User: The target is an NAD(+) ADP-ribosyltransferase from Rotaria, possibly a single domain of it.

Target sequence: MLGNVHVYCENNHVFDCMLNQTNVENNNNKFYLMQLLKGNDCKKYYVWLRWGRVGYNEQNNLEHFGCDLDEAKRFFCQKFSDKTKNDFYYRHTFTKYPGKYDYVQLDYNPSNECTFQDGLLS

Starting nanobody, numbered sequentially along the chain: QVQLVESGGGLVQPGGRLRLSCAASGFDMYYYDMQWYRQSPGTERELVAAIQEFDNETDYGDSVKGRFTISRDNAKTTVYLEMNSLKPEDTATYYCSARRYYRPYWGRGTQVTVSS

In silico complex, binder last:
């Protein structure tokens, strides 16, 4: 499995999000977790996906992007948009759409898990 | 070699029904968002229907919502578009698309003509 990686952080955006969809009328209780990961000692990028129904075995998939950070970010942001109809960078003003996943905003410490600054400083 | 081959198009009367198929090969369709697009002469290609990987969430263009249904069979590596209550404005070339990364694969298309 993947070892010696961390969640990618850039300009106080932690590329780690939890999406859920709960609809009691349809007995729908499912989740979709996404992380953009970077090698600790290298410029290798991945997107880690985990999904399933609450109370059932989850599934996962690791997407590899080699050294292509731009493609990894595009993939992550595209998946966020596909699942929610929201832009990842504007998730602080998130809008829930019918039939789409909701975003779990756990804003305890926005940069709490971002111990590595991976983005370029300007 | 990735291939997407559409079939099931044809001439149909208004109010009629068609079922399009898209046979996929050269990749594991389980990991891909699958989509149908259409294009009429002189127009831009527009999204008709999409079905996401894994959870099979669907989305539809406003003009076809309630009339068309997208589905997939990963075991047969095939995507379907059930088209009901067809209208002359549904006349177009219909394309199958597969997307996992930002650059999708495209099929050659199949013609649907809705005419008396």
């Amino acid at each position: 499995m993947l070892g010696n990686v961390h969640v990618y952080c850039e300009n106080n955006h932690v590329f780690d999000c939890m999406l859920n969809q709960t609809n009691v009328e349809n007995n729908n209780n499912k989740f979709y977790l996404m992380q953009l990961l970077k090698g600790n000692d290298c410029k290798k990028y991945y997107v880690w996906l985990r999904w399933g129904r609450v109370g059932y075995n989850e599934q996962n998939n690791l997407e590899h992007f080699g050294c292509d950070l731009d493609e990894a970010k595009r993939f992550f942001c595209q998946k966020f948009s596909d699942k929610t109809k929201n832009d990842f960078y504007y998730r602080h003003t998130f809008t829930k759409y019918p039939g789409k996943y909701d975003y779990v905003q756990l804003d305890y410490n926005p940069s709490n898990e971002c111990t590595f600054q991976d983005g370029l400083l300007s | 070699q990735v291939q997407l081959v559409e079939s099931g198009g044809g001439l149909v009367q208004p109010g009629g029904r068609l079922r399009l198929s898209c046979a996929a090969s050269g990749f594991d369709m389980y990991y891909y968002d699958m989509q149908w697009y259409r294009q009429s002469p002189g127009t831009e290609r527009e999204l008709v229907a999409a079905i996401q990987e894994f959870d099979n969430e669907t989305d539809y263009g406003d003009s076809v919502k309630g009339r068309f249904t997208i589905s997939r069979d990963n075991a047969k590596t095939t995507v379907y578009l059930e088209m009901n209550s067809l209208k002359p404005e549904d006349t177009a070339t219909y394309y199958c698309s597969a997307r996992r990364y930002y650059r999708p694969y495209w099929g050659r298309g199949t013609q649907v003509t809705v005419s008396s």

Advisor: All structures and binding effects discussed here are predicted by computation, not measured in a laboratory.

User: What does Y30V+Y31H+R99W do to the nanobody?

Advisor: It is predicted to destabilize the complex greatly. In the starting design, Y30 and Y31 of CDR1 hydrogen-bond to target Q59 and rest against target N61, respectively, while R99 of CDR3 forms a salt bridge with target D82. Valine cannot make that hydrogen bond, nor tryptophan that bridge. The mutant has no reliable pose, so its contacts are unknown, and the starting design remains the template.

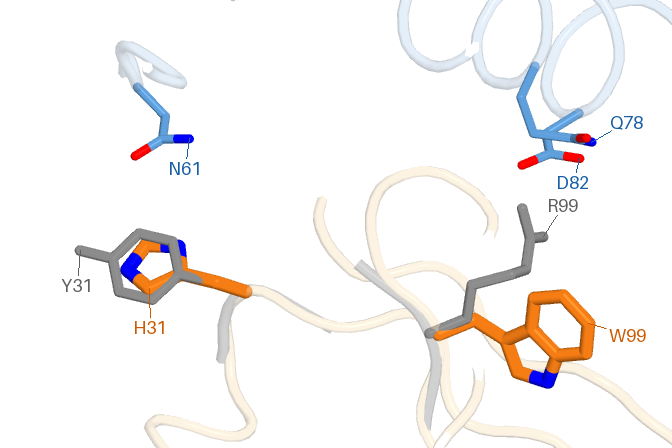
Y31H and R99W overlaid on the earlier pose near target N61, Q78 and D82, with old side chains gray, new ones orange and target residues blue. Dashes in these pictures mark polar contacts in a single prediction; only those that persist from model to model count as bonds in the text.

User: And Q52E+Y101R+Y102W?

Advisor: This mutant is predicted to stabilize the complex greatly and becomes the template. In CDR2, E52 turns glutamine's hydrogen bond with target K83 into a salt bridge. In CDR3, tyrosine 101 hydrogen-bonds to target E63, whereas arginine bridges both E63 and E71, bonds to the H64 backbone and still lies against F65. The larger W102 extends its packing from target E71 to R74 and F75 along a helix. Charge pairing and broader packing probably help, though their shares cannot be separated.

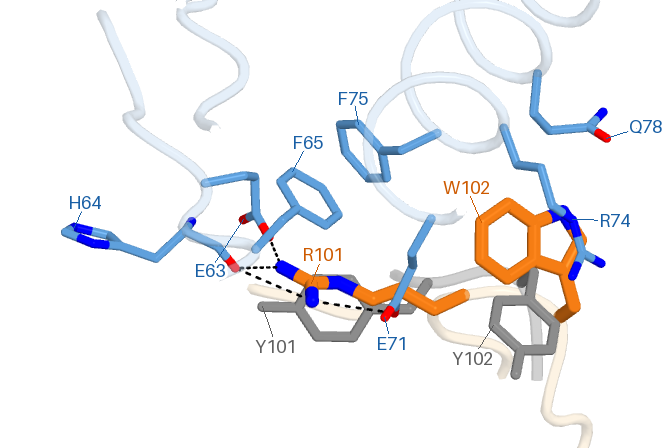
Y101R and Y102W beside target E63, H64, F65, E71, R74 and F75.

User: What about F54Q+D55L+R100K?

Advisor: A large destabilization is predicted, with no dependable pose. In the template, CDR2's F54 covers target strand residues L49, W51, N61 and E63, and polar glutamine may suit that surface less well. Leucine cannot keep D55's salt bridge to target K83. Lysine retains the charge of CDR3's R100 but may meet target E63 differently.

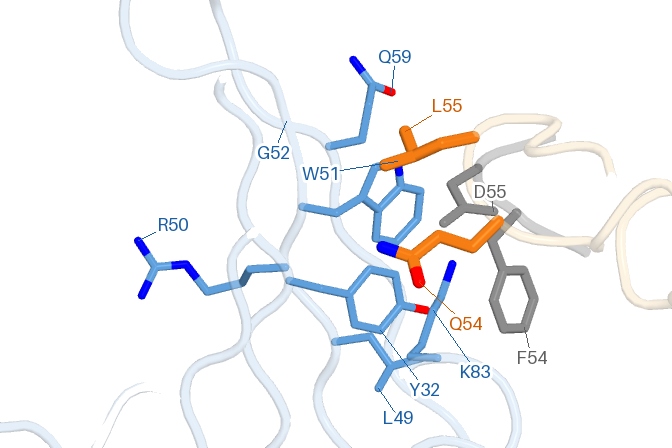
F54Q and D55L overlaid on the earlier pose near target L49, W51 and K83.

User: How does E52Y+F54H+W102Q fare?

Advisor: It is predicted to destabilize the complex severely. Y52 leans on target D82 instead of bridging K83, H54 packs only against target W51, and Q102 only against target R74. The lost charge pair and reduced packing seem to outweigh a salt bridge regained between binder R99 and target D82.

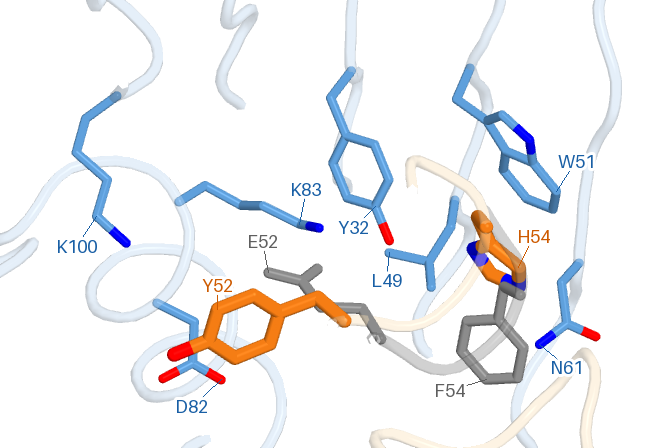
F54H and E52Y near target L49, W51, N61, D82 and K83.

User: What happens with R99K+R101V+W102Y?

Advisor: The complex is predicted to be far less stable, and the binder cannot be placed reliably. R99 has no persistent contact in this template, and tyrosine at 102 is already present in the starting design. That makes R101V the main suspect, since short, neutral valine cannot pair with target E63 or E71.

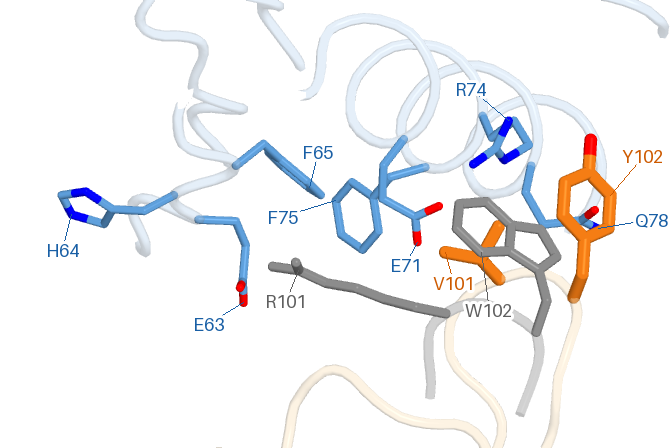
R101V and W102Y near target E63, F65, E71 and R74.

User: And D55Y+R100L+W102F?

Advisor: These replacements are predicted to destabilize the complex strongly. The binder shifts, with Y55 settling against target K30, W51, G52 and R53 and hydrogen-bonding to the F31 and G52 backbone. However, the salt bridges from positions 55 and 100 to target K83 and E63 disappear, and F102 misses target F75. The new contacts apparently do not make up for those losses.

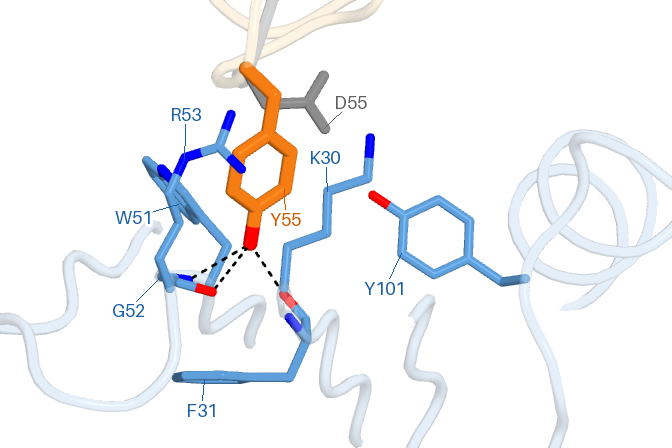
D55Y near target K30, F31, W51, G52 and R53, with the old binder overlaid on the new pose.

User: What is the effect of Y30F+R101E+W102F?

Advisor: The prediction is a sharp destabilization, without a trustworthy pose. Y30 only grazes the target in this template, and F102 keeps an aromatic ring. Glutamate at 101, though, would bring negative charge next to target E63 and E71, plausibly turning attraction into repulsion.

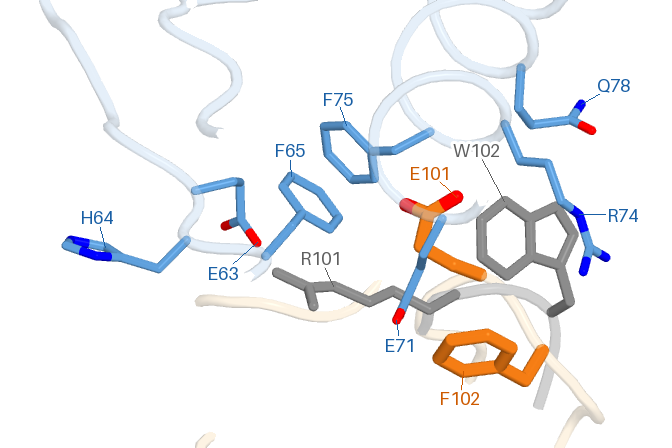
R101E and W102F overlaid on the earlier pose near target E63, E71, R74 and F75.

User: How about Y31S+F54I+D55N?

Advisor: This combination is predicted to destabilize the complex greatly, leaving its arrangement unresolved. Y31 has little contact to lose. Branched isoleucine may fit target W51 less well than F54 does, and asparagine keeps D55's size but lacks the charge that pairs with target K83.

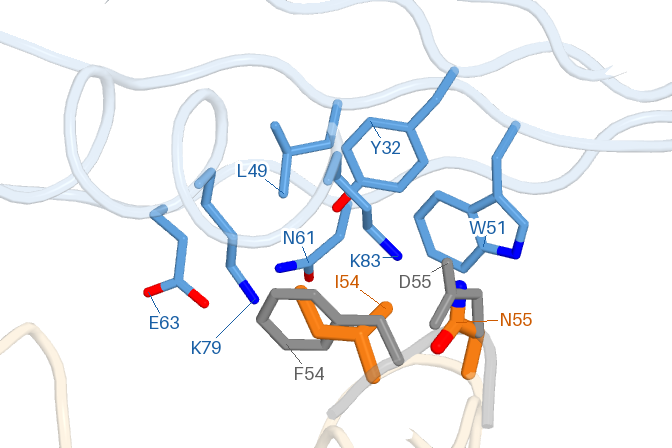
F54I and D55N near target L49, W51, N61 and K83.

User: What does Y30W+E53D+R101I do?

Advisor: Predicted stability drops steeply, and no clear pose emerges. Tryptophan adds bulk at the edge of the interface, and aspartate shortens CDR2's E53, which bridges to target K79. Isoleucine might still lie against target F65, but cannot supply R101's salt bridges.

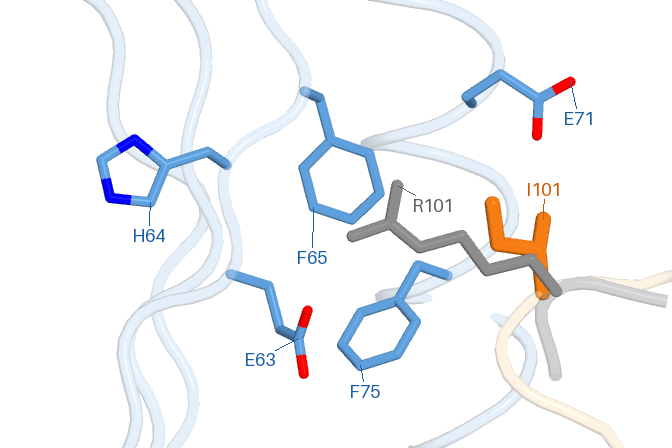
R101I near target E63, H64, F65 and E71.

User: And Y30F+F54H+D55F?

Advisor: It is predicted to destabilize the complex heavily, with no credible placement. Beyond removing Y30's hydroxyl, it alters both CDR2 residues that rest on target W51. Histidine at 54 covers less surface in the earlier mutant carrying it, and F55 cannot bridge to target K83, so either may contribute.

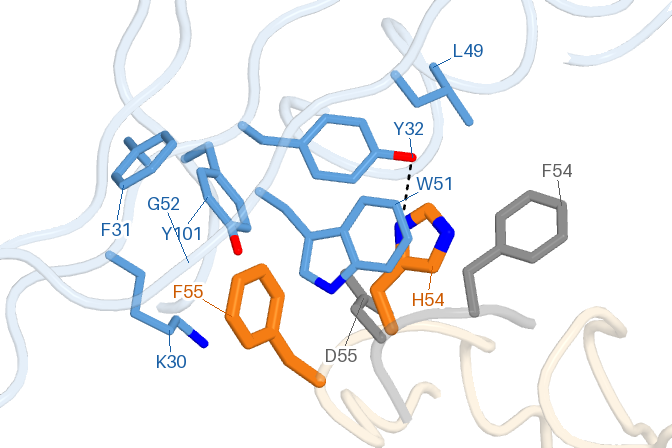
F54H and D55F near target Y32, L49, W51 and G52.

User: What about E52V+E53I+R99H?

Advisor: A much less stable complex is predicted, and its geometry is uncertain. Hydrophobic side chains replace the glutamates that pair with K83 and K79 on the target's helix, probably leaving those lysines short of partners. The part played by H99 is unclear, as R99 makes no lasting contact here.

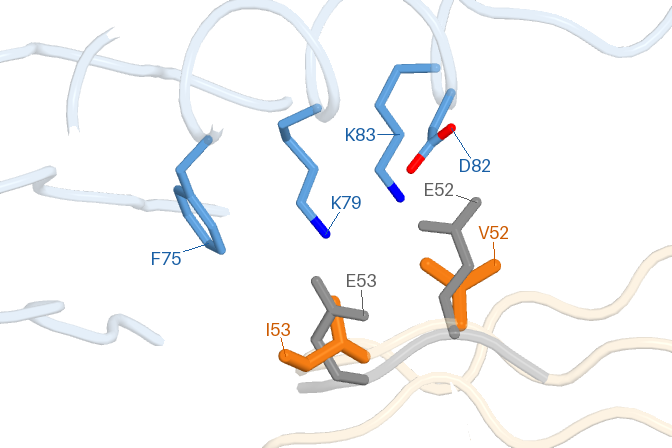
E52V and E53I overlaid on the earlier pose near target K79, D82 and K83.

User: How does E52D+R101Y+R103P compare?

Advisor: It is predicted to be strongly destabilizing and yields no reliable pose. Aspartate may fall short of target K83, and returning to tyrosine at 101 gives up the bridges to target E63 and E71. R103 has no stable target contact, but proline could reshape CDR3.

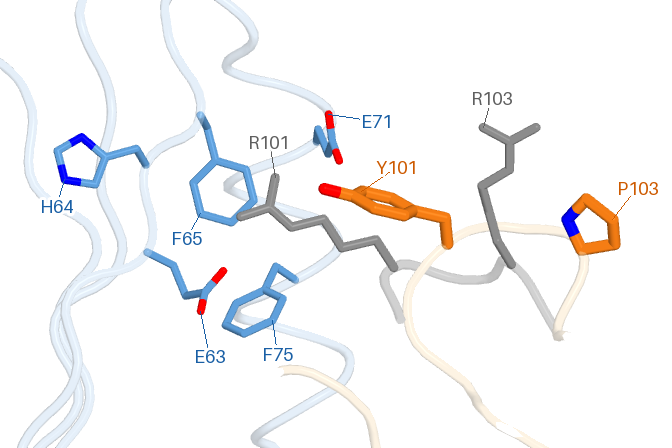
R101Y and R103P overlaid on the earlier pose near target E63, F65 and E71.

User: What happens with E53A+F54M+E57D?

Advisor: The mutant is predicted to stabilize the complex, and it becomes the template. A53 gives up the bridge to target K79, but binder D33 and E52 now pair with that lysine. Position 57 in CDR2 leaves target K30 and Y101 and, as aspartate, bridges to K83. Flexible M54 keeps target W51 and N61 while losing L49 and E63, and binder W102 loses target F75. With less packing at these positions, the gain may come from better placement of acids around the lysines, though no replacement is tested alone.

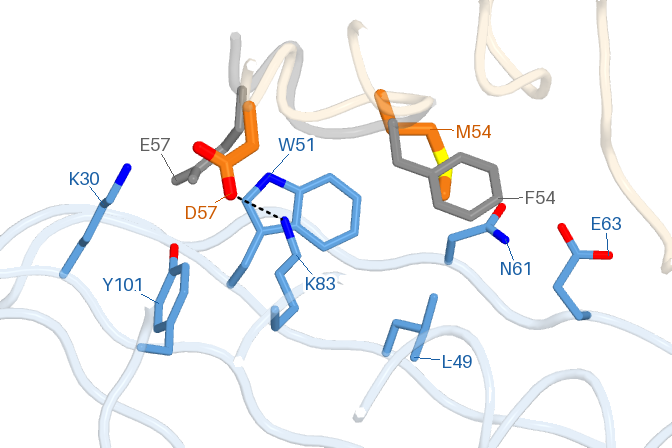
F54M and E57D near target K30, W51, N61, K83 and Y101.

User: And Y30I+R99Y+W102Y?

Advisor: This is predicted to destabilize the complex. In the current template, R99 lies against target Q78 and bridges to D82, whereas Y99 merely brushes E71. Y102 trades tryptophan's packing on target R74 for hydrogen bonds with D68 and E71, and I30 loses a faint contact with target W51. The new bonds seem not to repay the lost bridge and packing.

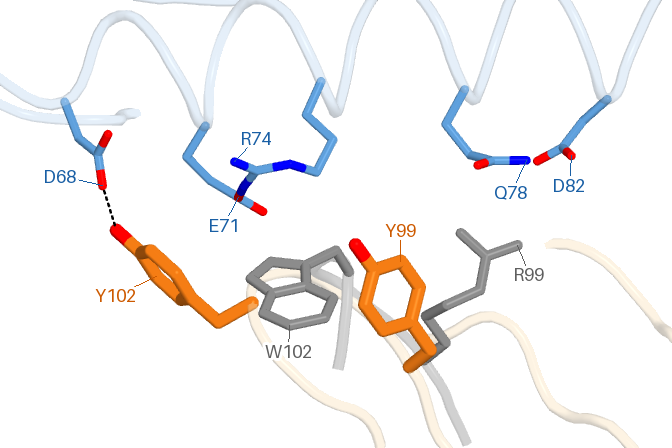
W102Y and R99Y near target D68, E71, R74, Q78 and D82.

User: What does Y30S+E52L+R101T do?

Advisor: A major destabilization is predicted, with no settled pose. Y30 is peripheral, but E52 now bridges target K79 and K83, and R101 bridges target E63. Neutral leucine and threonine would remove charge pairing from both CDR2 and CDR3.

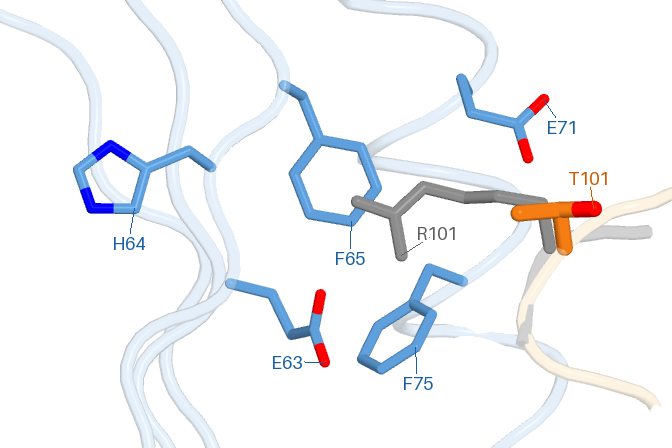
R101T overlaid on the earlier pose near target E63, H64, F65 and E71.

User: How about Y31F+R99G+R101E?

Advisor: It is predicted to destabilize the complex drastically, and the binder's position is unresolved. Y31 only skims target N61, so CDR3 is the likelier cause. Glycine removes the side chain that pairs with target D82 and may loosen the loop, while E101 would face like charges on target E63 and E71.

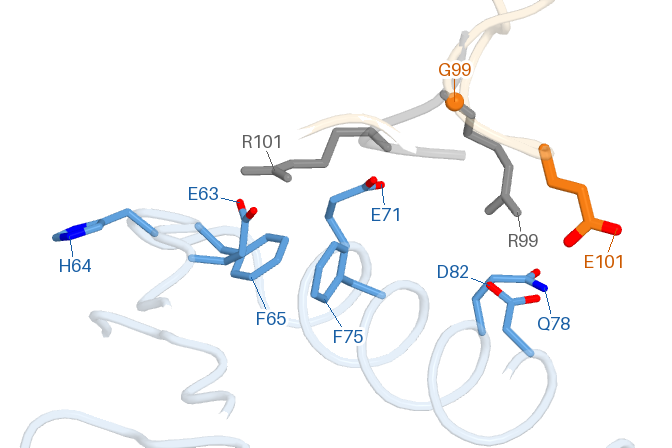
R101E and R99G overlaid on the earlier pose near target E63, E71, Q78 and D82.

User: And Y30F+D55M+R101N?

Advisor: The complex is predicted to lose much of its stability, with no convincing pose. Y30F alters a marginal contact. Methionine might preserve D55's packing on target W51 but not its bridge to K83, and asparagine lacks R101's reach and charge for target E63.

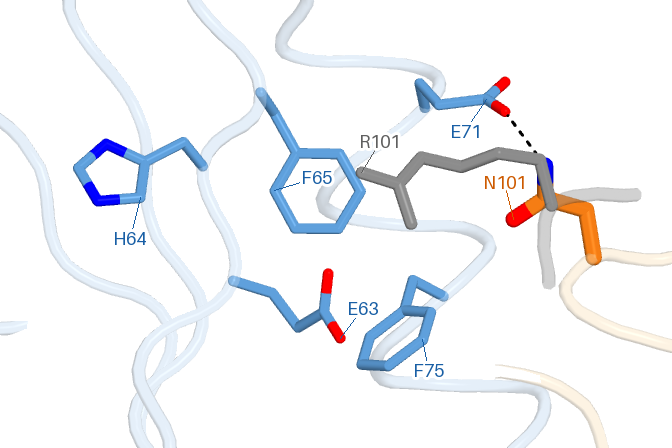
R101N near target E63, H64, F65 and E71.

User: What about Y30F+R99T+R101N?

Advisor: This too is predicted to destabilize the complex greatly, without a reliable pose. D55 is intact here, but short, neutral residues replace the arginines paired with target D82 and E63. The shared Y30F+R101N may account for both this result and the previous one, though the other replacements could matter as well.

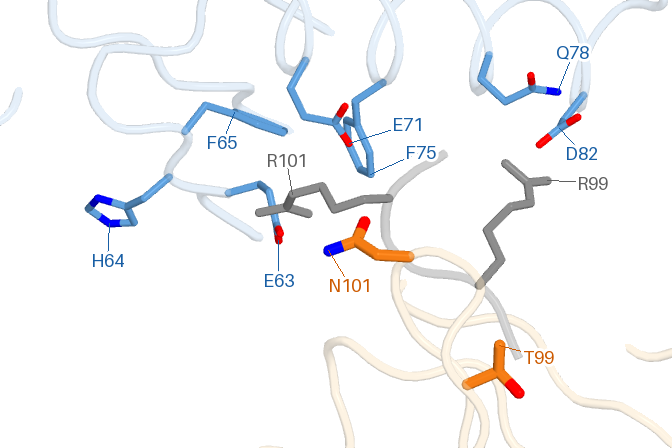
R101N and R99T near target E63, F65, Q78 and D82.

User: Which design is best overall, and what does this target want from a binder?

Advisor: The best carries Q52E+E53A+F54M+E57D+Y101R+Y102W. It is predicted to stabilize the complex greatly relative to the start, and its modelled interface is well defined.

Final sequence: QVQLVESGGGLVQPGGRLRLSCAASGFDMYYYDMQWYRQSPGTERELVAAIEAMDNDTDYGDSVKGRFTISRDNAKTTVYLEMNSLKPEDTATYYCSARRRWRPYWGRGTQVTVSS

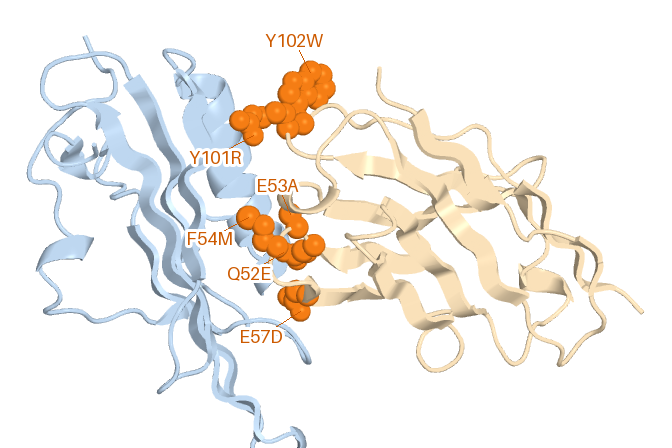
The whole final complex, with the target pale blue, the binder pale orange and side chains that differ from the start as orange spheres.

The predictions favor matching charges on each side of the site. Binder D33, E52, D55 and D57 gather around target K79 and K83, and binder D59 pairs with target K100. Position 53 need not be acidic when other acids serve K79. In CDR3, arginines suit the acidic side: R99 meets target D82, while R100 and R101 meet E63, with R101 also lying against F65 and E71. For packing, the predictions favor methionine or phenylalanine at 54 against target W51, and tryptophan at 102 against target R74.

They disfavor giving up R101, especially for an acid, removing the charge at 52 or 55, and putting polar residues at 54. Binder Y30 and Y31 make little contact, yet no mutant that changes them improves on its template. Since replacements always come in groups, these preferences are inferences from combinations.